Changes to a minibinder against a MarR-type protein

The target was the HTH marR-type domain-containing protein from Rhodobacterales.

Target sequence: MSDRQLKLDDQLCFALYAATNAITRAYKPRLELIGLTYPQYLVMMTLWQHGALNIRQIGKRLKLPANGITPMLDRLEEAGFITRMRDRRDRRIVNIELTPRGAELEQQAANIQLAVVCETQMQEGALNSLRSELQALTEKLETEGETTD

Starting binder sequence: EFGLDRAPGFSERQARQAIEGMMSLLKRYAEKKGLSEDSPEYRRFLRRGRRRVRRMTLAEYARLDRALVKALKQ

Predicted starting complex, target first:
């Protein structure tokens, strides 16, 4: 009888879970100094990179549903990092923009990102290769989902 | 094994960014301790800090960064 035992140390899914938790834990105390949670930091990153976006565009980039993003936007607006405004052409669309305070956070966040990179003690090439493999995995799994019925 | 200014795979720009990021934390720490930006103690602390940070390994940098973050949260 073949042995079908699932061993935790052999599982890609657990490796991803553990690595995600470890990276998030490294960011958390640093991001708290600038008033952000890790998910909020990801939202801010879309805005630092692309400028003003609506909720749907943020959700697409982060691979999150709009209802998961709205509470984060509420907190970010309360903190004075973003503003929301209805689009002049289609008032159903809410555009999200950085405030000057929100824009100024980018440098501090970039410094935090580099500090976490230093903490990994991994060479840049190894980190880039790992990121590329993870991106390829994500794309493959998302393409399978898109070809559904 | 290498300091920030010579770390393999670290560009000169990344090294400068890392140094300035740490200096930002050191400034906040000095202010939390009550040092005035105009004081010679503040300037000496930062000068010594910059000199040390340039020579740190990545592991040493990460440890100092964690320690400063912890101190600033207290």
């Amino acid at each position: 009888m073949s042995d079908r035992q699932l061993k935790l140390d052999d599982q890609l899914c657990f490796a991803l879970y553990a690595a995600t938790n470890a990276i998030t834990r490294a960011y958390k105390p640093r991001l708290e100094l600038i008033g952000l949670t890790y998910p909020q930091y990801l939202v801010m990153m879309t805005l630092w990179q692309h400028g003003a976006l609506n909720i749907r565009q943020i959700g697409k980039r982060l691979k999150l549903p709009a209802n998961g993003i709205t509470p984060m936007l509420d907190r970010l607006e309360e903190a004075g990092f973003i503003t929301r405004m209805r689009d002049r052409r289609d008032r159903r669309i809410v555009n999200i923009e950085l405030t000057p305070r929100g824009a100024e956070l980018e440098q501090q966040a970039a410094n935090i990102q580099l500090a976490v990179v230093c903490e990994t003690q991994m060479q840049e090439g190894a980190l880039n290769s790992l990121r590329s493999e993870l991106q390829a995995l994500t794309e493959k799994l998302e393409t399978e989902g898109e070809t559904t019925d | 094994e290498f300091g920030l200014d010579r770390a393999p795979g670290f560009s000169e720009r990344q090294a400068r960014q890392a140094i300035e990021g740490m200096m930002s934390l050191l400034k906040r720490y000095a202010e939390k301790k009550g040092l005035s930006e105009d004081s010679p103690e503040y300037r000496r602390f930062l000068r010594r800090g910059r000199r040390r940070v340039r020579r740190m390994t990545l592991a040493e940098y990460a440890r100092l960064d964690r320690a400063l973050v912890k101190a600033l949260k207290q």

All structures and outcomes here were computed predictions, with nothing measured in a lab.

The first variant was L58K/A62K/R66F, in the binder's third helix. Leu58 had rested on target Cys118, Ala62 on target Glu119, and Arg66 had formed a salt bridge with that glutamate. In this binder, the changes were predicted to reduce binding greatly, and the starting design remained the running best. No reliable pose emerged. Losing the salt bridge or crowding the interface with lysines could each have been responsible.

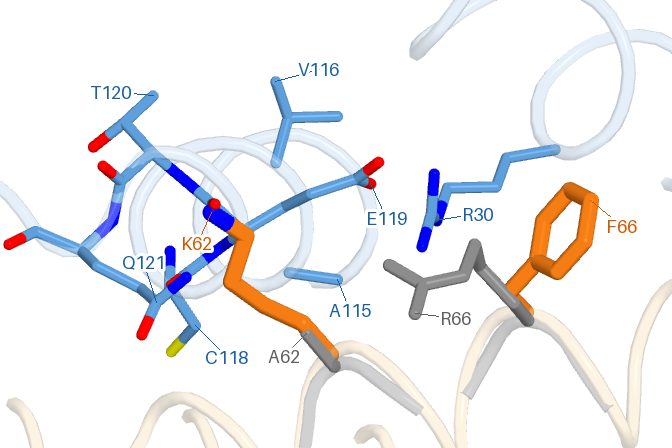
A62K and R66F overlaid on the earlier pose near target Cys118 and Glu119, with old side chains gray, new ones orange and target residues blue. These views use one predicted model apiece and draw its polar contacts as dashes; a bond that most other predictions lack is treated as absent in the text.

P8L replaced a binder loop proline that had no consistent target contact. The variant looked, in prediction, like neither a better nor a worse binder than the running best, and was set aside. Leu8 lay against target Cys118 and Met122 and made a backbone-to-backbone hydrogen bond with Glu124, while nearby binder residues also gained contacts. These additions did not explain the flat result.

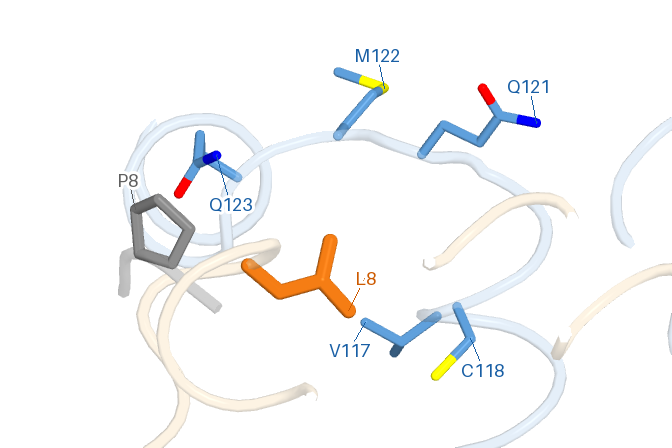
P8L near target Cys118 and Met122, with the old binder overlaid on the new pose.

K73N changed a third-helix lysine that touched target Pro29 and formed a salt bridge with target Glu32. Predicted affinity improved, and this variant became the running best. Asn73 hydrogen-bonded to the backbone of Pro29 and sat against target Leu33. A short, neutral amide probably suited that spot better than a long, flexible lysine, whose exposed salt bridge may have been worth little.

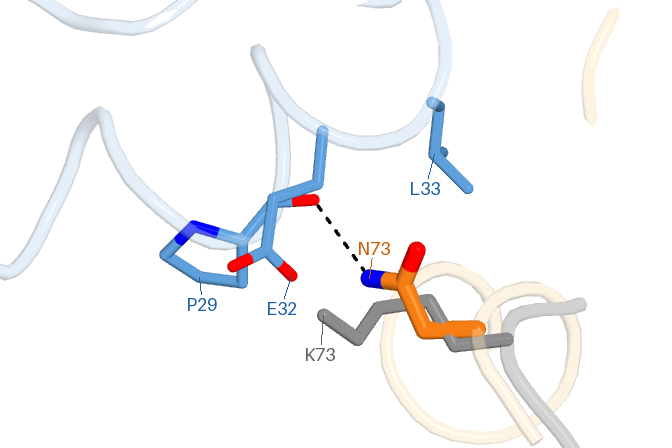
K73N beside target Pro29, Glu32 and Leu33.

The binder was next changed by L72F, at a third-helix leucine resting on target Leu33. What followed for predicted binding was severe impairment, so Leu72 stayed. Phe72 still met Leu33, leaving the loss unexplained by contacts; the rigid ring may have fitted poorly.

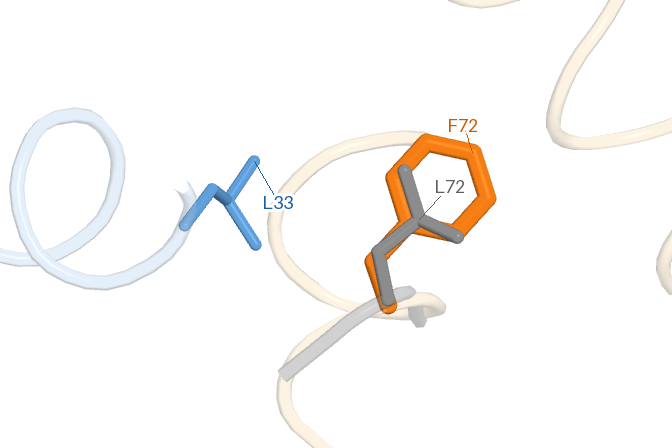
L72F beside target Leu33.

A59H/N73D altered binder Ala59, which grazed target Gln121, and Asn73, with its bond to target Pro29. When the pair was introduced, the modelled complex was much weaker, and neither was kept. His59 remained peripheral, but Asp73 put a negative charge near target Glu32 and could not donate the backbone hydrogen bond, making it the likelier cause.

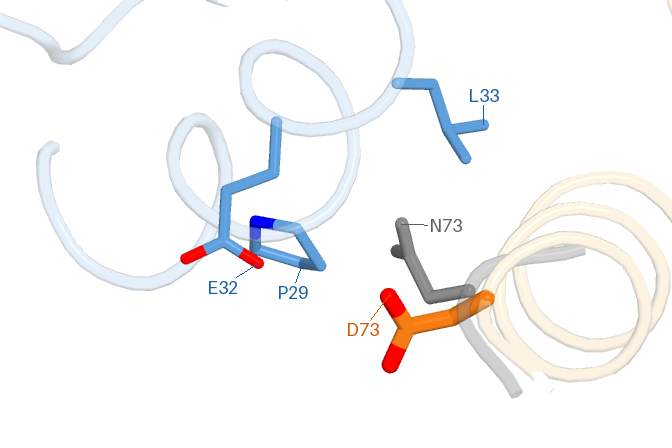
N73D beside target Pro29, Glu32 and Leu33.

Q14I/R28Y/Y61Q spanned two binder helices. In the first, Gln14 had brushed target Leu114 and Glu124, and Arg28 target Leu33; in the third, Tyr61 had lain against target Cys118. The changes sharply reduced predicted binding and were dropped. The binder could not be placed reliably. Loss of the aromatic contact at Cys118 was one plausible reason, though it was not isolated.

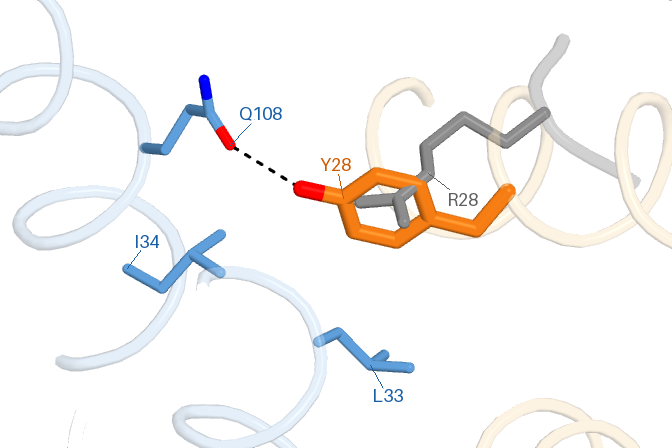
R28Y near target Leu33, Ile34 and Gln108.

Q14N/D65V changed the same lightly engaged glutamine along with third-helix Asp65, the salt-bridge partner of target Arg30. This variant looked like a worse binder than the running best in prediction, and was discarded. Asn14 settled against target Leu114, while Val65 only skimmed target Arg30 and Ala115. Leaving the arginine without its polar partner probably outweighed any gain.

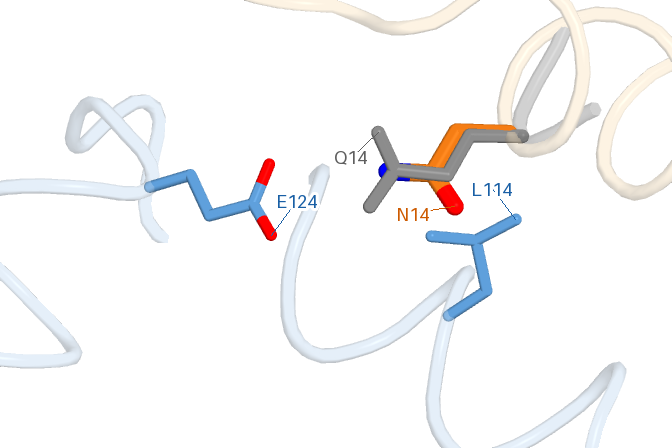
Q14N near target Leu114 and Glu124.

F10L/L58P/N73Y replaced binder loop residue Phe10, which leaned on target Cys118, along with Leu58, now only loosely near target Cys118 and Gln121, and Asn73, bonded to target Pro29. Computed affinity declined, and the running best stood. Pro58 met Cys118, but Leu10 hardly reached the target, and Tyr73 bonded to target Glu32 instead of Pro29. Either lost interaction might have accounted for the decline.

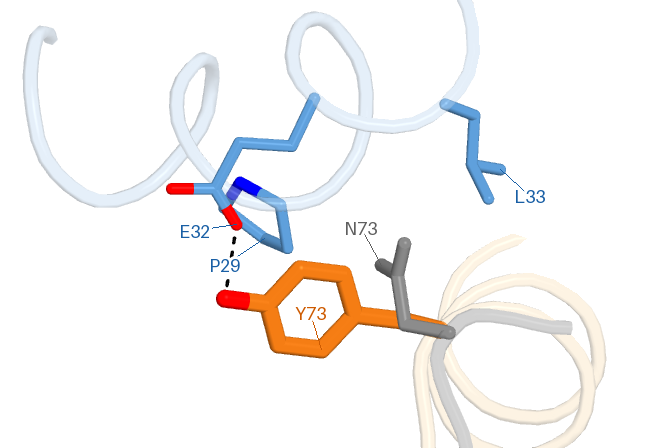
N73Y beside target Pro29, Glu32 and Leu33.

The binder was then changed by D65L alone, at the aspartate paired with target Arg30. Severe impairment of predicted binding followed, and Asp65 was retained. There was no dependable pose to inspect, but this single change supported the inference that Arg30 preferred a polar neighbour: leucine offered neither charge nor a side-chain hydrogen bond.

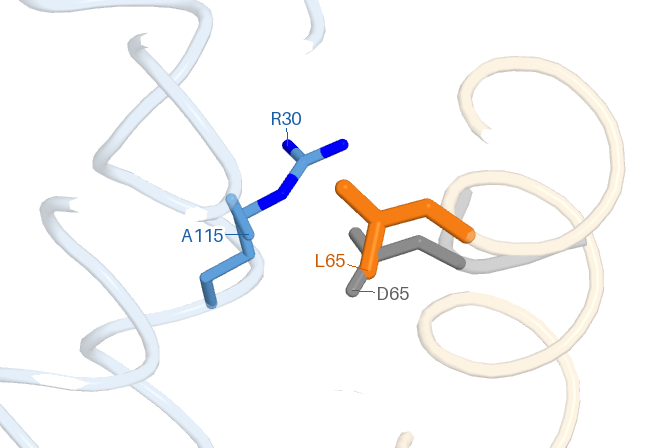
D65L near target Arg30 and Ala115.

A62P/V69Q altered third-helix Ala62, which touched target Glu119, and Val69, nestled among target Pro29, Arg30 and Leu33. With both introduced, the modelled complex was weaker, and they were left behind. Pro62 added contact with target Cys118 and a backbone hydrogen bond to Arg30, whereas Gln69 lost Pro29. Proline may have strained the helix, or glutamine may have suited the largely nonpolar patch poorly.

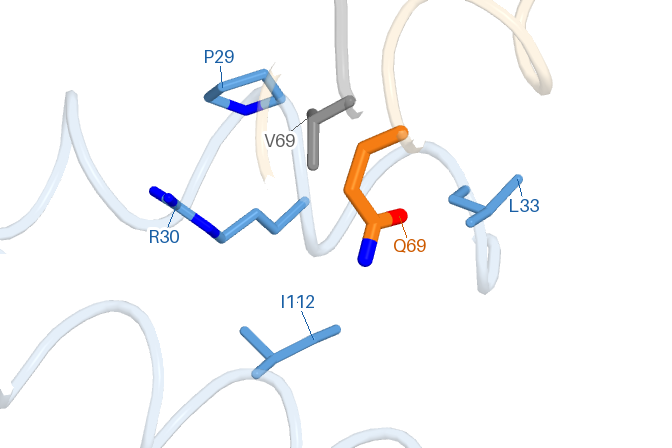
V69Q among target Pro29, Arg30 and Leu33.

L58F enlarged the binder leucine that lay at the fringe of target Cys118 and Gln121. It did not appreciably alter predicted binding and was not adopted. Phe58 engaged both residues and binder Tyr61 reached target Ala115, but binder Phe10 lost Cys118, suggesting an even exchange of contacts.

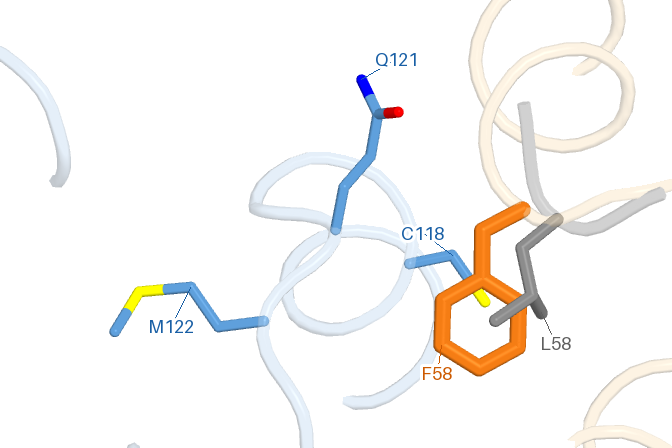
L58F near target Cys118, Gln121 and Met122.

G9A/A59L/N73E changed binder Gly9 and Ala59, marginal neighbours of target Glu124 and Gln121 respectively, and Asn73 at target Pro29 and Leu33. The modelled variant looked like a far worse binder than the running best and was rejected. Leu59 and several other binder residues gained packing, but Glu73 sat close to target Glu32. As with Asp73, charge repulsion and the missing backbone bond were the likely costs.

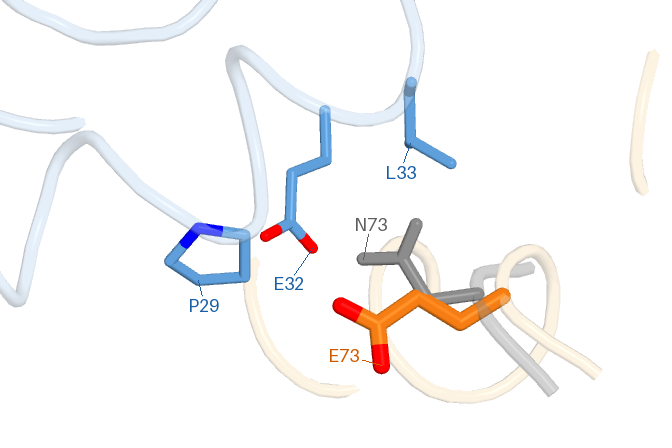
N73E beside target Pro29, Glu32 and Leu33.

L25S replaced a first-helix leucine that scarcely met target Leu33. Predicted affinity declined, so the leucine stayed. Ser25 made no lasting target contact. So small a contact loss explained little, and Leu25 may instead have helped hold the binder's helices together.

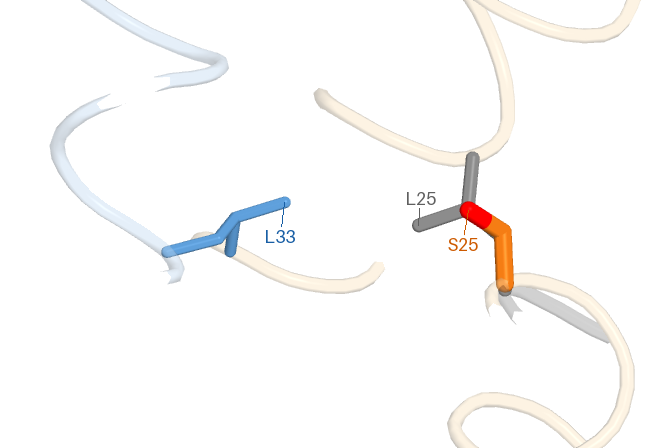
L25S near target Leu33.

The binder was changed by R28Q/D65E/V69I. Arg28 had grazed target Leu33, Asp65 had paired with target Arg30, and Val69 had touched both of these and target Pro29. The predicted consequence was impaired binding, and nothing was carried forward. Glu65 kept the salt bridge, but Ile69 lost Leu33 and Gln28 had no stable contact. Poorer coverage of Leu33, or the extra length at position 65, could have been the cause.

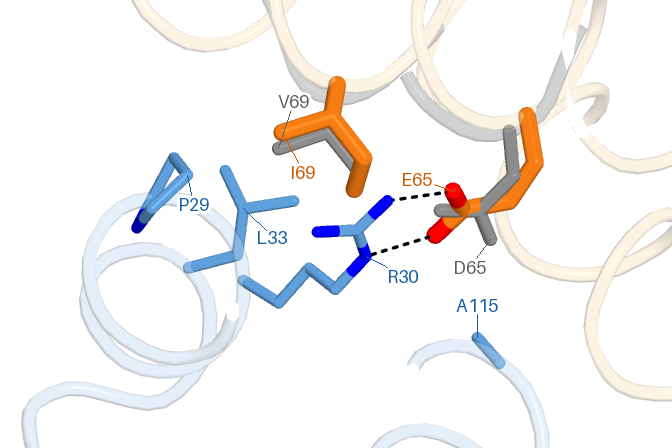
V69I and D65E near target Pro29, Arg30, Leu33 and Ala115.

P8L/D65N revisited the binder's unengaged loop proline and the aspartate paired with target Arg30. When these were introduced, the predicted complex was tighter, giving a new running best. Leu8 lay against target Val117, Gln121 and Met122, and again bonded backbone to backbone with Glu124. Asn65 held Arg30 through a hydrogen bond, so a salt bridge appeared dispensable, and binder Phe10 and Leu58 gained packing. Since P8L had been neutral in the starting design and D65N was never tried alone, neither could take sole credit.

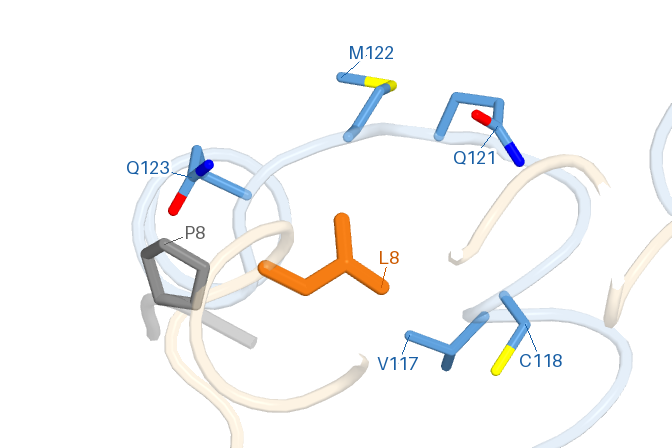
P8L near target Val117, Gln121 and Met122, with the old binder overlaid on the new pose.

Q14I/N65Q/N73Y replaced binder amides that were by then hydrogen-bonded to target Glu124, Arg30 and the Pro29 backbone, respectively. In this binder, the changes greatly reduced predicted binding and were not kept. No trustworthy pose resulted. Disturbing these polar contacts together was a plausible cause, and both Q14I and N73Y had appeared in earlier losing variants.

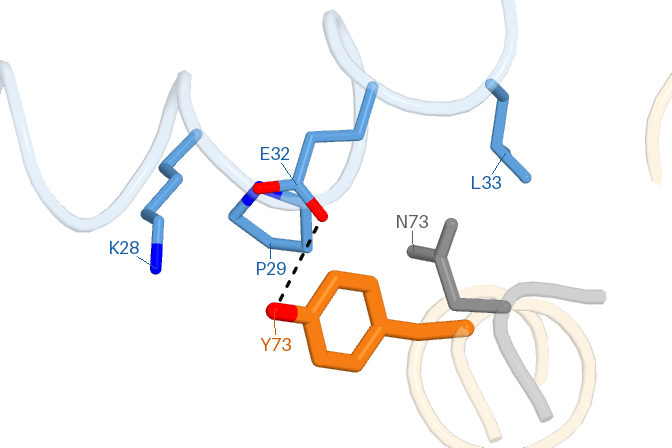
N73Y near target Lys28, Pro29, Glu32 and Leu33.

A18M/E37P/L58P changed first-helix Ala18, which touched target Leu114, loop residue Glu37, which had no regular target contact, and Leu58, which rested on target Cys118 and Gln121. The variant looked, in prediction, like a better binder than the running best and replaced it. Met18 spanned Leu114 and Cys118, Pro58 made a backbone hydrogen bond to Gln121, and Pro37 stayed unengaged. Methionine may have covered the nonpolar surface more fully, but no change was isolated, and L58P had also featured in a losing variant.

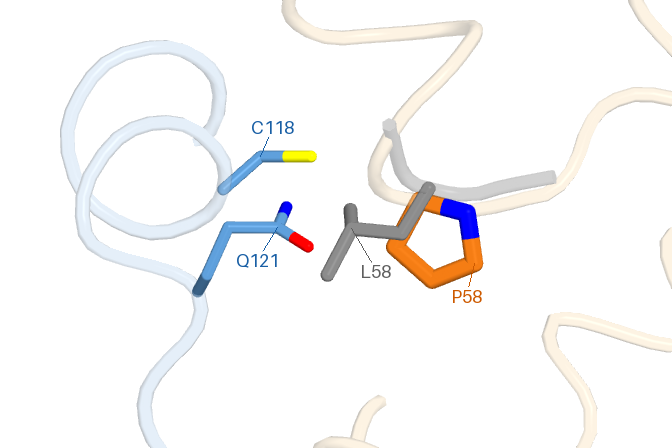
L58P beside target Cys118 and Gln121.

That variant was the best overall. It carried P8L/A18M/E37P/L58P/D65N/K73N and was predicted to bind far better than the starting design, with a confidently modelled interface.

Final binder sequence: EFGLDRALGFSERQARQMIEGMMSLLKRYAEKKGLSPDSPEYRRFLRRGRRRVRRMTPAEYARLNRALVKALNQ

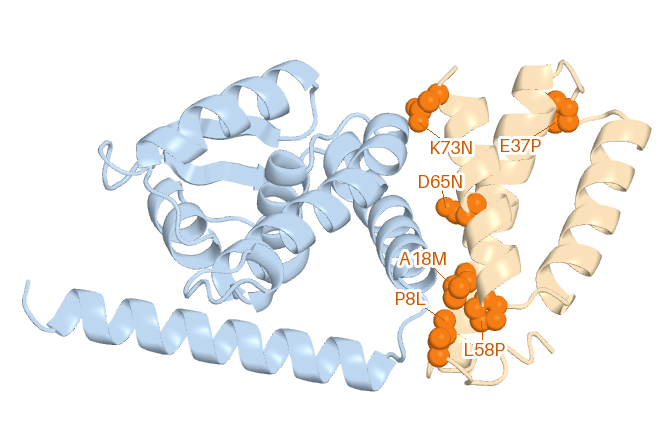
The final complex, with the target pale blue, the binder pale orange and side chains that differ from the start as orange spheres.

The predictions favored a binder that covered two target patches. Around target Pro29, Arg30 and Leu33, they preferred aliphatic side chains at binder positions 69 and 72, valine and leucine, flanked by short polar ones: asparagine at 73 to bond to the Pro29 backbone, and asparagine or aspartate at 65 to meet Arg30. Along target Leu114 to Glu124, the best design placed binder Leu8, Phe10, Met18, Tyr61 and Ala62 on largely nonpolar surface, paired binder Arg66 with target Glu119, and made backbone hydrogen bonds from positions 7, 8 and 58. Support for this second patch came mostly from combined changes and was less certain.

Single changes argued against leucine at 65, phenylalanine at 72 and serine at 25. Combined changes also counted against an acid or tyrosine at 73 and, more tentatively, against replacing binder Tyr61, Arg66 or Val69. Extra contacts alone did not reliably improve predicted binding.